Q: The target is a DUF4189 domain-containing protein from Hyphomicrobiales: MKLGFLMIILTLVENGQLSAAFVNTATLEECEQRAAVVRGILAKGEYPIEQMVCRAAEVEFEPFAHGMEQFAEKQTYLVSFDDRTATVEAVASCEAAKAKAGRFCATSTQKIVAESE

The starting binder is a nanobody: QVQLQESGGGLVQAGGSLRLSCAASGNLGLILWMGWYRQAPGKERELVAGIYASGSTEYADSVKGRFTISRDNAKNTVYLQMNSLKPEDTAVYYCAVRTLDINENPTVYTYWGQGTQVTVSS

This is the structural model for those sequences.
Amino acid sequence: MKLGFLMIILTLVENGQLSAAFVNTATLEECEQRAAVVRGILAKGEYPIEQMVCRAAEVEFEPFAHGMEQFAEKQTYLVSFDDRTATVEAVASCEAAKAKAGRFCATSTQKIVAESE
Amino acid sequence: QVQLQESGGGLVQAGGSLRLSCAASGNLGLILWMGWYRQAPGKERELVAGIYASGSTEYADSVKGRFTISRDNAKNTVYLQMNSLKPEDTAVYYCAVRTLDINENPTVYTYWGQGTQVTVSS
Repeated sequence: MKLGFLMIILTLVENGQLSAAFVNTATLEECEQRAAVVRGILAKGEYPIEQMVCRAAEVEFEPFAHGMEQFAEKQTYLVSFDDRTATVEAVASCEAAKAKAGRFCATSTQKIVAESE
Repeated sequence: QVQLQESGGGLVQAGGSLRLSCAASGNLGLILWMGWYRQAPGKERELVAGIYASGSTEYADSVKGRFTISRDNAKNTVYLQMNSLKPEDTAVYYCAVRTLDINENPTVYTYWGQGTQVTVSS
């Protein structure tokens, strides 16, 4: 019965690839308030946002870091979402994933630290 | 922790070329902008060139047509190709990276390299 929320930011990088950033929040309202602030800052810089959404999710990520790791290893994720929820699955590569509606393959430096049972 | 490693500075004759590199490592957050500033003795640090996350570039008027900024996203590295160098380009060149921390209080941070000397002799 634990229900968490993710702010999910998918950005377009070189050659059509996506990068993902995740923020855990306790409530949808908190997610949407933070997303509005972040969206404003990114829009001023013409940041290439492909998707930026708040969704209920059963995974949690390590905090979006500000210099904790010394090397930028990236994990590949398959991100799927509908109107209310998102699922995020670690995968070996985007080669196994095909573009489908509501389904995205992206990389991130963040790792999953909790999954719901 | 973000670390910026600069290289490529040195002494060159007027009309020559140098290529500066700046490799960013650590957890960089959302990178909004990477670029180069320079500072000559007794002067304020000034923008030389920058590249936004979108790929859009900007240049100081004094270097347009001579300098080219580029990046390699796989290596988180920004380059400054400096051609047709003039004595007035002599300065310490600093790599800079602007990032956005998206956690509870979204904050823009600027990280600076230690600087690399460029000296253009006549």

How does it sit?

A: Numbering each chain sequentially, CDR1's L30 rests against target L42, Y47 and F64, while CDR2 meets target E46 and Y47. In CDR3, L100 and P106 cover a helical stretch, and I102 nestles among target M7, V23, V38 and F64. All structures and outcomes here are computed, without experimental confirmation.

Q: Is the G29H+Y52N variant a stronger or weaker binder than the start?

A: Stronger, by prediction, so it becomes the template. In CDR1, glycine hardly reaches the target, whereas H29 hydrogen-bonds to target T11 and S19 and lies against A20 and A21. In CDR2, N52 trades tyrosine's glancing contact for a hydrogen bond to target E46. Either replacement could explain the gain.

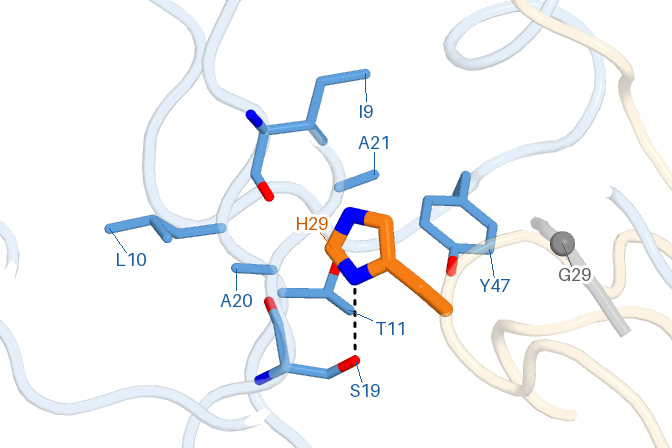
G29H near target T11, S19 and A21, with the old residue gray, the new orange and target residues blue. Each close-up shows one of several predicted models, with close polar atoms joined by dashes; the text follows the consensus of the predictions, so the two can differ.

Q: After I102T, how well does this binder bind?

A: Far less well, the prediction suggests, and no reliable pose emerges. Threonine is smaller and more polar than isoleucine, probably a poor match for the hydrophobic pocket around target V23, V38 and F64.

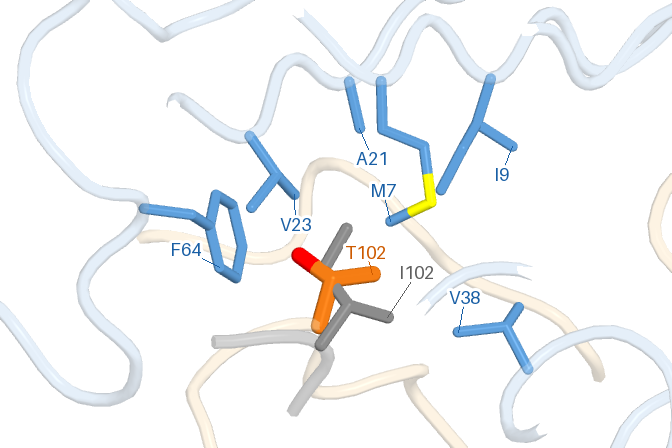
I102T among target M7, V23, V38 and F64.

Q: Is I31E+A53P affinity-enhancing, affinity-reducing or affinity-neutral?

A: Affinity-reducing, as modelled. Position 31 still grazes target Y47 and position 53 still leans on it, but H29 loses a backbone hydrogen bond to that tyrosine, and N52 its bond to target E46. The new charge or the rigid proline may unsettle these neighbours.

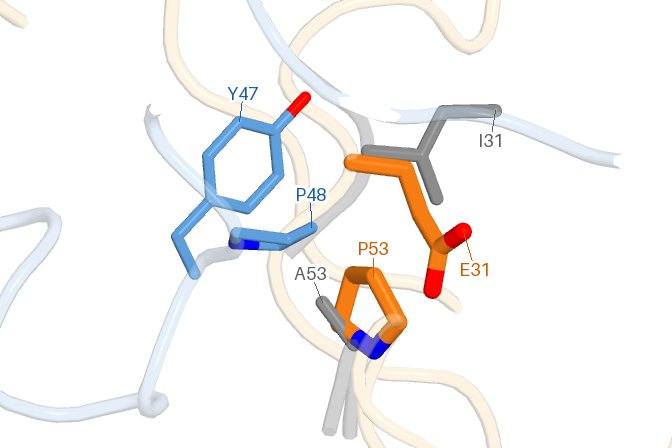
I31E+A53P beside target Y47 and P48.

Q: Does D101Q+Y111F make this a better binder?

A: No, a far worse one is predicted, with no dependable pose. In the template, both CDR3 residues press against target H66, and Y111 hydrogen-bonds to it. Losing the hydroxyl or the negative charge could matter; this round cannot separate them.

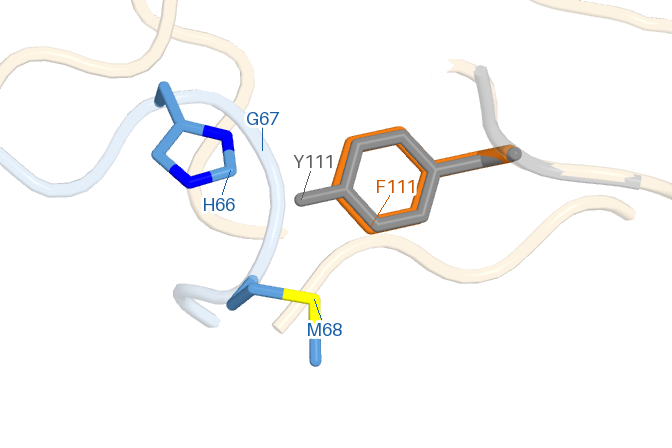
Y111F near target H66, G67 and M68.

Q: Is the N105D+T110D variant worth pursuing for binding?

A: Yes, it is expected to bind better and becomes the template. Neither CDR3 position touches the target consistently, before or after. Elsewhere, H29 lets go of target S19 and N27 of target F64, so the contacts do not explain the gain.

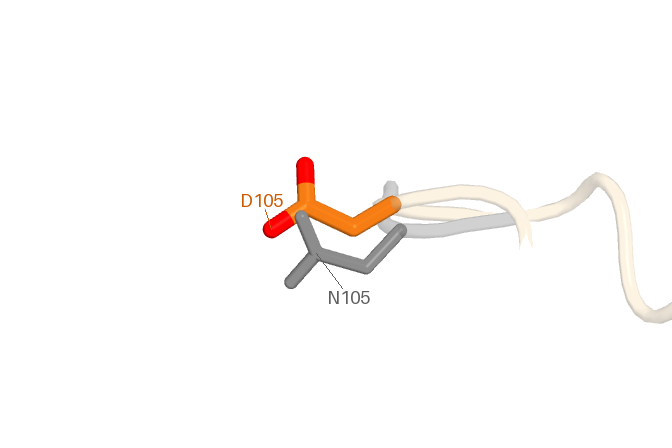
N105D, with no target residue close enough to draw.

Q: If L30G goes in, is the complex more or less stable?

A: Much less stable, by prediction, and the binder cannot be placed with confidence. Glycine removes the side chain lying against target L42, Y47 and F64, probably leaving a hydrophobic gap and a looser CDR1.

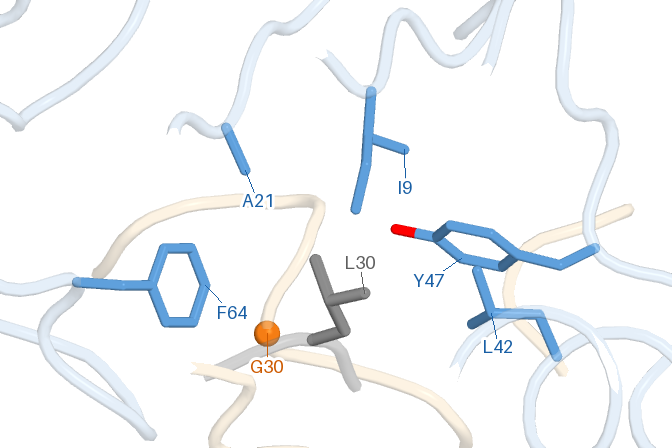
L30G among target L42, Y47 and F64.

Q: Is N27H+V108L stronger or weaker than the template?

A: Weaker, as computed. In CDR1, position 27 only skims the target loop around H66 with either side chain; in CDR3, position 108 likewise skims target I41. Such faint contacts offer no clear cause.

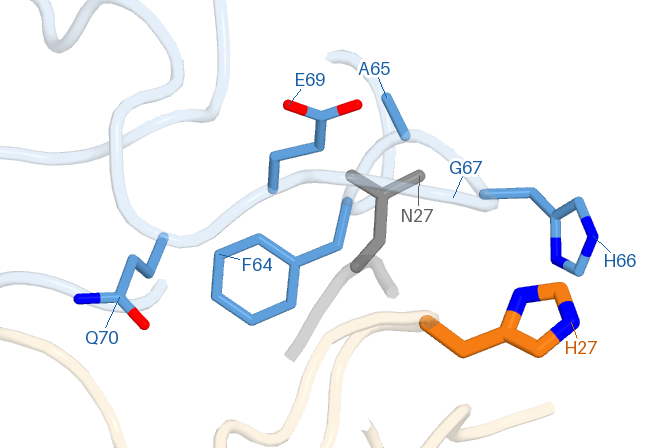
N27H beside target F64, A65, H66 and G67.

Q: How well does it bind after L28R+L30G?

A: Far less well, in a shifted predicted pose. L28 brushes target F64 and A65, but R28 lands near target K74, where like charges may repel. G30 gives up leucine's packing, and N52 loses its bond to target E46. Since L30G alone is very damaging, arginine's share is uncertain.

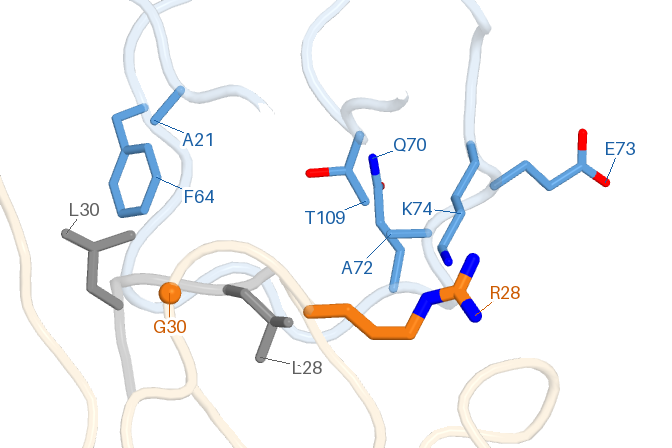
L28R+L30G with target A21, F64 and K74.

Q: How would you categorise the effect of Y109S on affinity?

A: As affinity-enhancing in the prediction, making this the template. Neither tyrosine nor serine holds a steady target contact from this CDR3 position. However, L28 gains a backbone hydrogen bond with target H66 and packing against G67, and N27 meets target M68, although S54 loses a bond to target E46. The smaller residue may act indirectly, letting CDR1 settle differently.

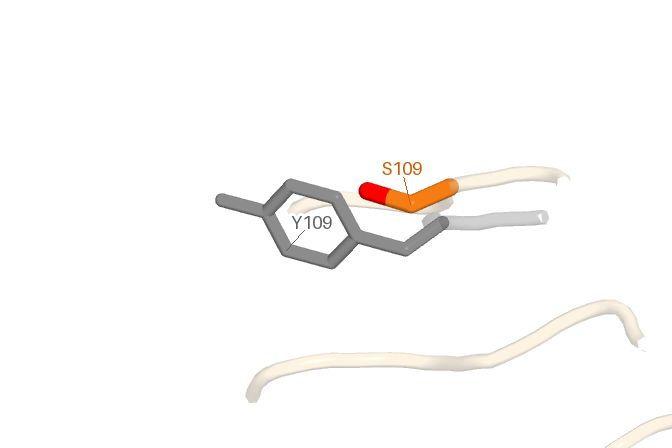
Y109S, with no target residue close enough to draw.

Q: Does N52K+I102L make it a better binder?

A: No, a far worse one, as modelled. K52 forms a salt bridge with target E46 in place of hydrogen bonds to E46 and the G45 backbone. L102 reaches target I9 but leaves F64, and N27 loses its hold on target A65, H66 and M68. Either replacement could be responsible; a new salt bridge is no guarantee of improvement.

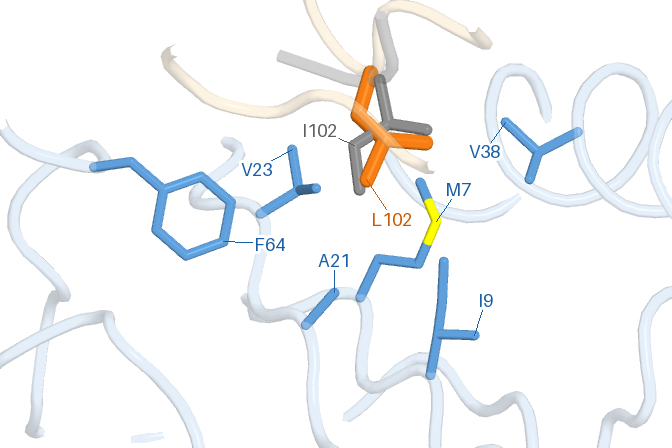
I102L among target I9, V23, V38 and F64.

Q: Is I102M worth pursuing for binding?

A: No, it is predicted to bind worse. Methionine keeps target V23, V38 and F64, and adds M7, I9 and a backbone hydrogen bond to R34. Contacts alone do not explain the loss; perhaps the stiffer, branched isoleucine fits at less cost.

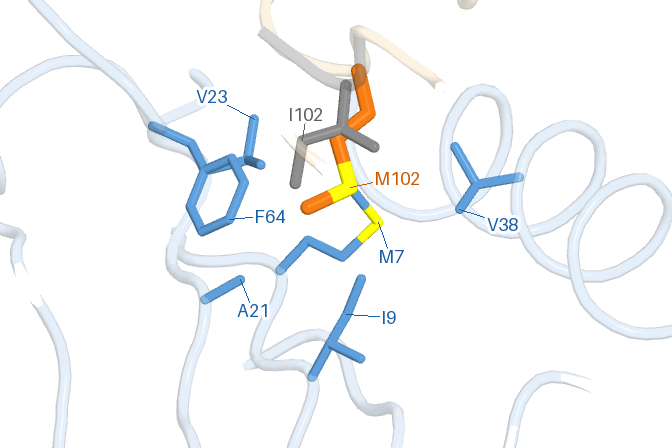
I102M among target M7, I9, V23, V38 and F64.

Q: With L28N+H29G, is the complex more or less stable?

A: Much less stable, by computation. In the current template, both residues make backbone hydrogen bonds with target H66; their successors merely brush that loop, and N27 loses contacts there too. These side chains may help hold CDR1's backbone in position, though their separate roles are unresolved.

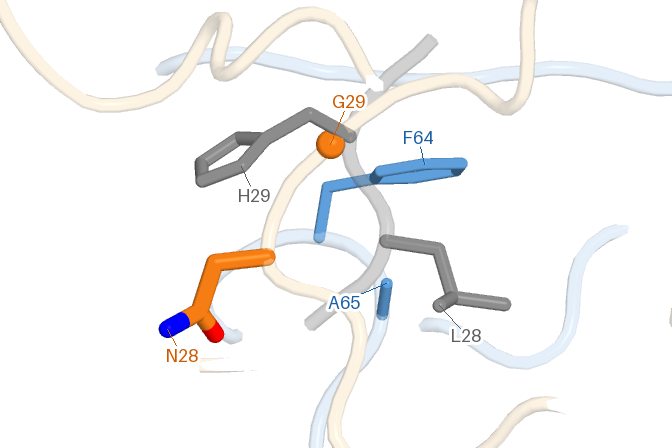
L28N+H29G near target F64 and A65.

Q: Is the S54P variant stronger or weaker?

A: Neither: its predicted binding is about on par, and the template stays. Proline keeps serine's contact with target E46 and adds P48. Binder N73 gains a hydrogen bond to target E14 while S56 loses one to target E46, so the changes may cancel.

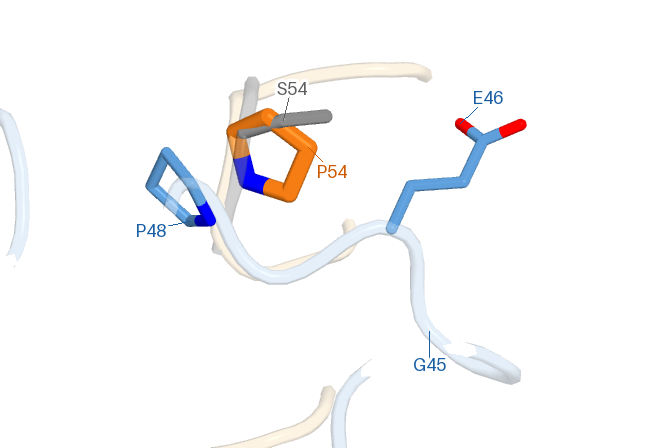
S54P beside target G45, E46 and P48.

Q: After E104P, how well does it bind?

A: Far less well, according to the prediction, which yields no trustworthy pose. E104 makes a backbone hydrogen bond to target R34. Proline restricts the backbone and lacks an amide hydrogen, so it may distort this part of CDR3.

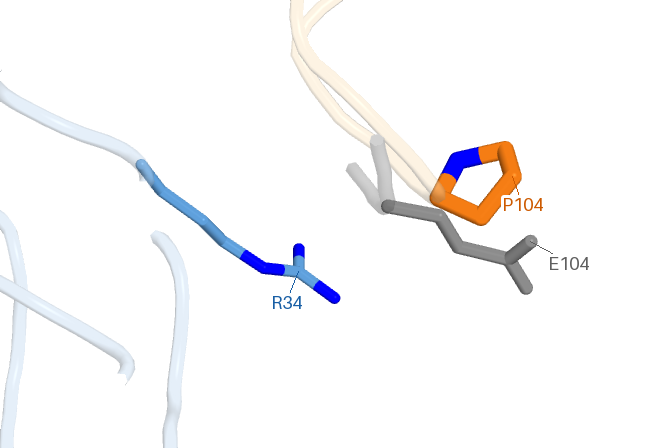
E104P beside target R34.

Q: Does N27Q enhance affinity, reduce it or leave it alone?

A: It reduces predicted affinity. N27 fits against target A65 and M68 and hydrogen-bonds to the H66 backbone, whereas glutamine only grazes A65. H29 and I31 also lose contacts with target H66. The same amide, one carbon further out, seems too long here.

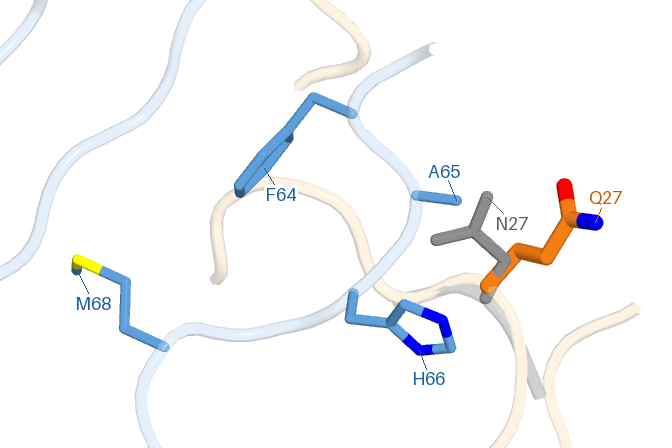
N27Q near target A65, H66 and M68.

Q: Does S56F make a better binder?

A: No, a far worse one is expected. Serine's hydrogen bond to target E46 gives way to a faint touch, while S54 comes off target E46 and I31 off target H66. A bulky nonpolar ring probably suits this acidic spot poorly.

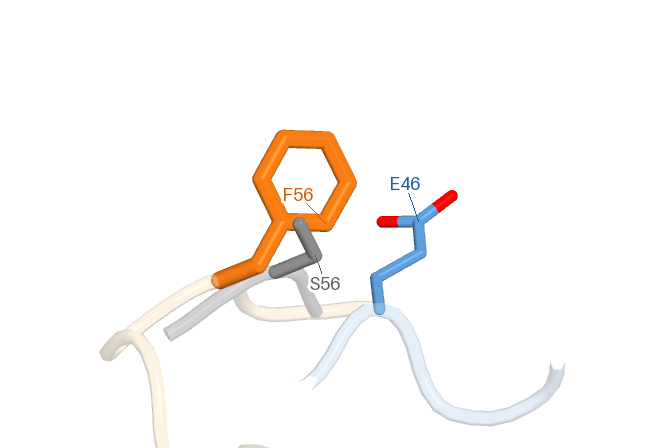
S56F beside target E46.

Q: Is L30D+A53P worth pursuing?

A: No, its computed binding is far worse, without a credible pose. Both original residues rest on target Y47, and L30 also on target L42 and F64. Burying a charge there is probably costly, but proline, also present in an earlier losing pair, may contribute.

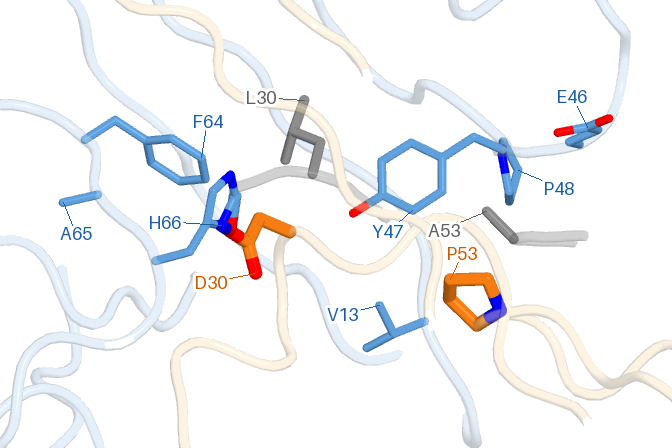
L30D+A53P with target E46, Y47, P48 and F64.

Q: Which design is best overall?

A: The template carrying G29H+Y52N+N105D+Y109S+T110D, predicted to bind far better than the start, with a confidently modelled interface: QVQLQESGGGLVQAGGSLRLSCAASGNLHLILWMGWYRQAPGKERELVAGINASGSTEYADSVKGRFTISRDNAKNTVYLQMNSLKPEDTAVYYCAVRTLDINEDPTVSDYWGQGTQVTVSS

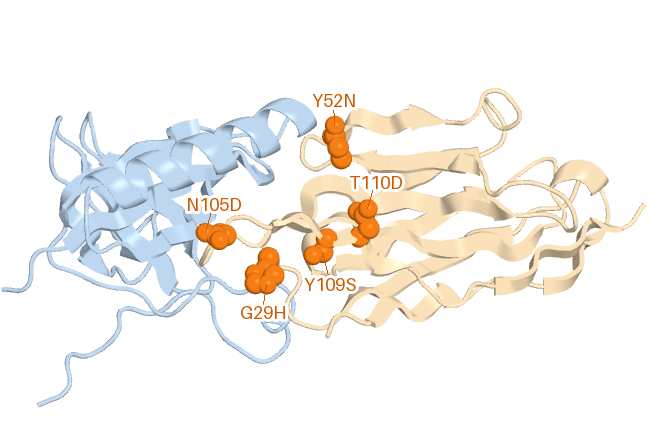
The final complex, with the target pale blue, the binder pale orange and side chains that differ from the start as orange spheres.

Q: What does this target want from a binder?

A: The predictions favor two hydrophobic anchors: leucine at 30 against target L42, Y47 and F64, and isoleucine at 102 against target V23, V38 and F64. Around them, they favor N27, L28 and H29 along the target's H66 loop, and small hydrogen-bonding residues, N52 and S56, facing target E46. Serine at 109 and the aspartate pair at 105 and 110 help without steady contact, and position 54 tolerates proline.

They argue against stripping the side chain from 30, putting threonine or methionine at 102, lengthening 27, adding a ring at 56 or placing proline at 104. Charge at 30 or 52, proline at 53 and changes to D101 and Y111 also look risky, though that evidence comes only from paired replacements.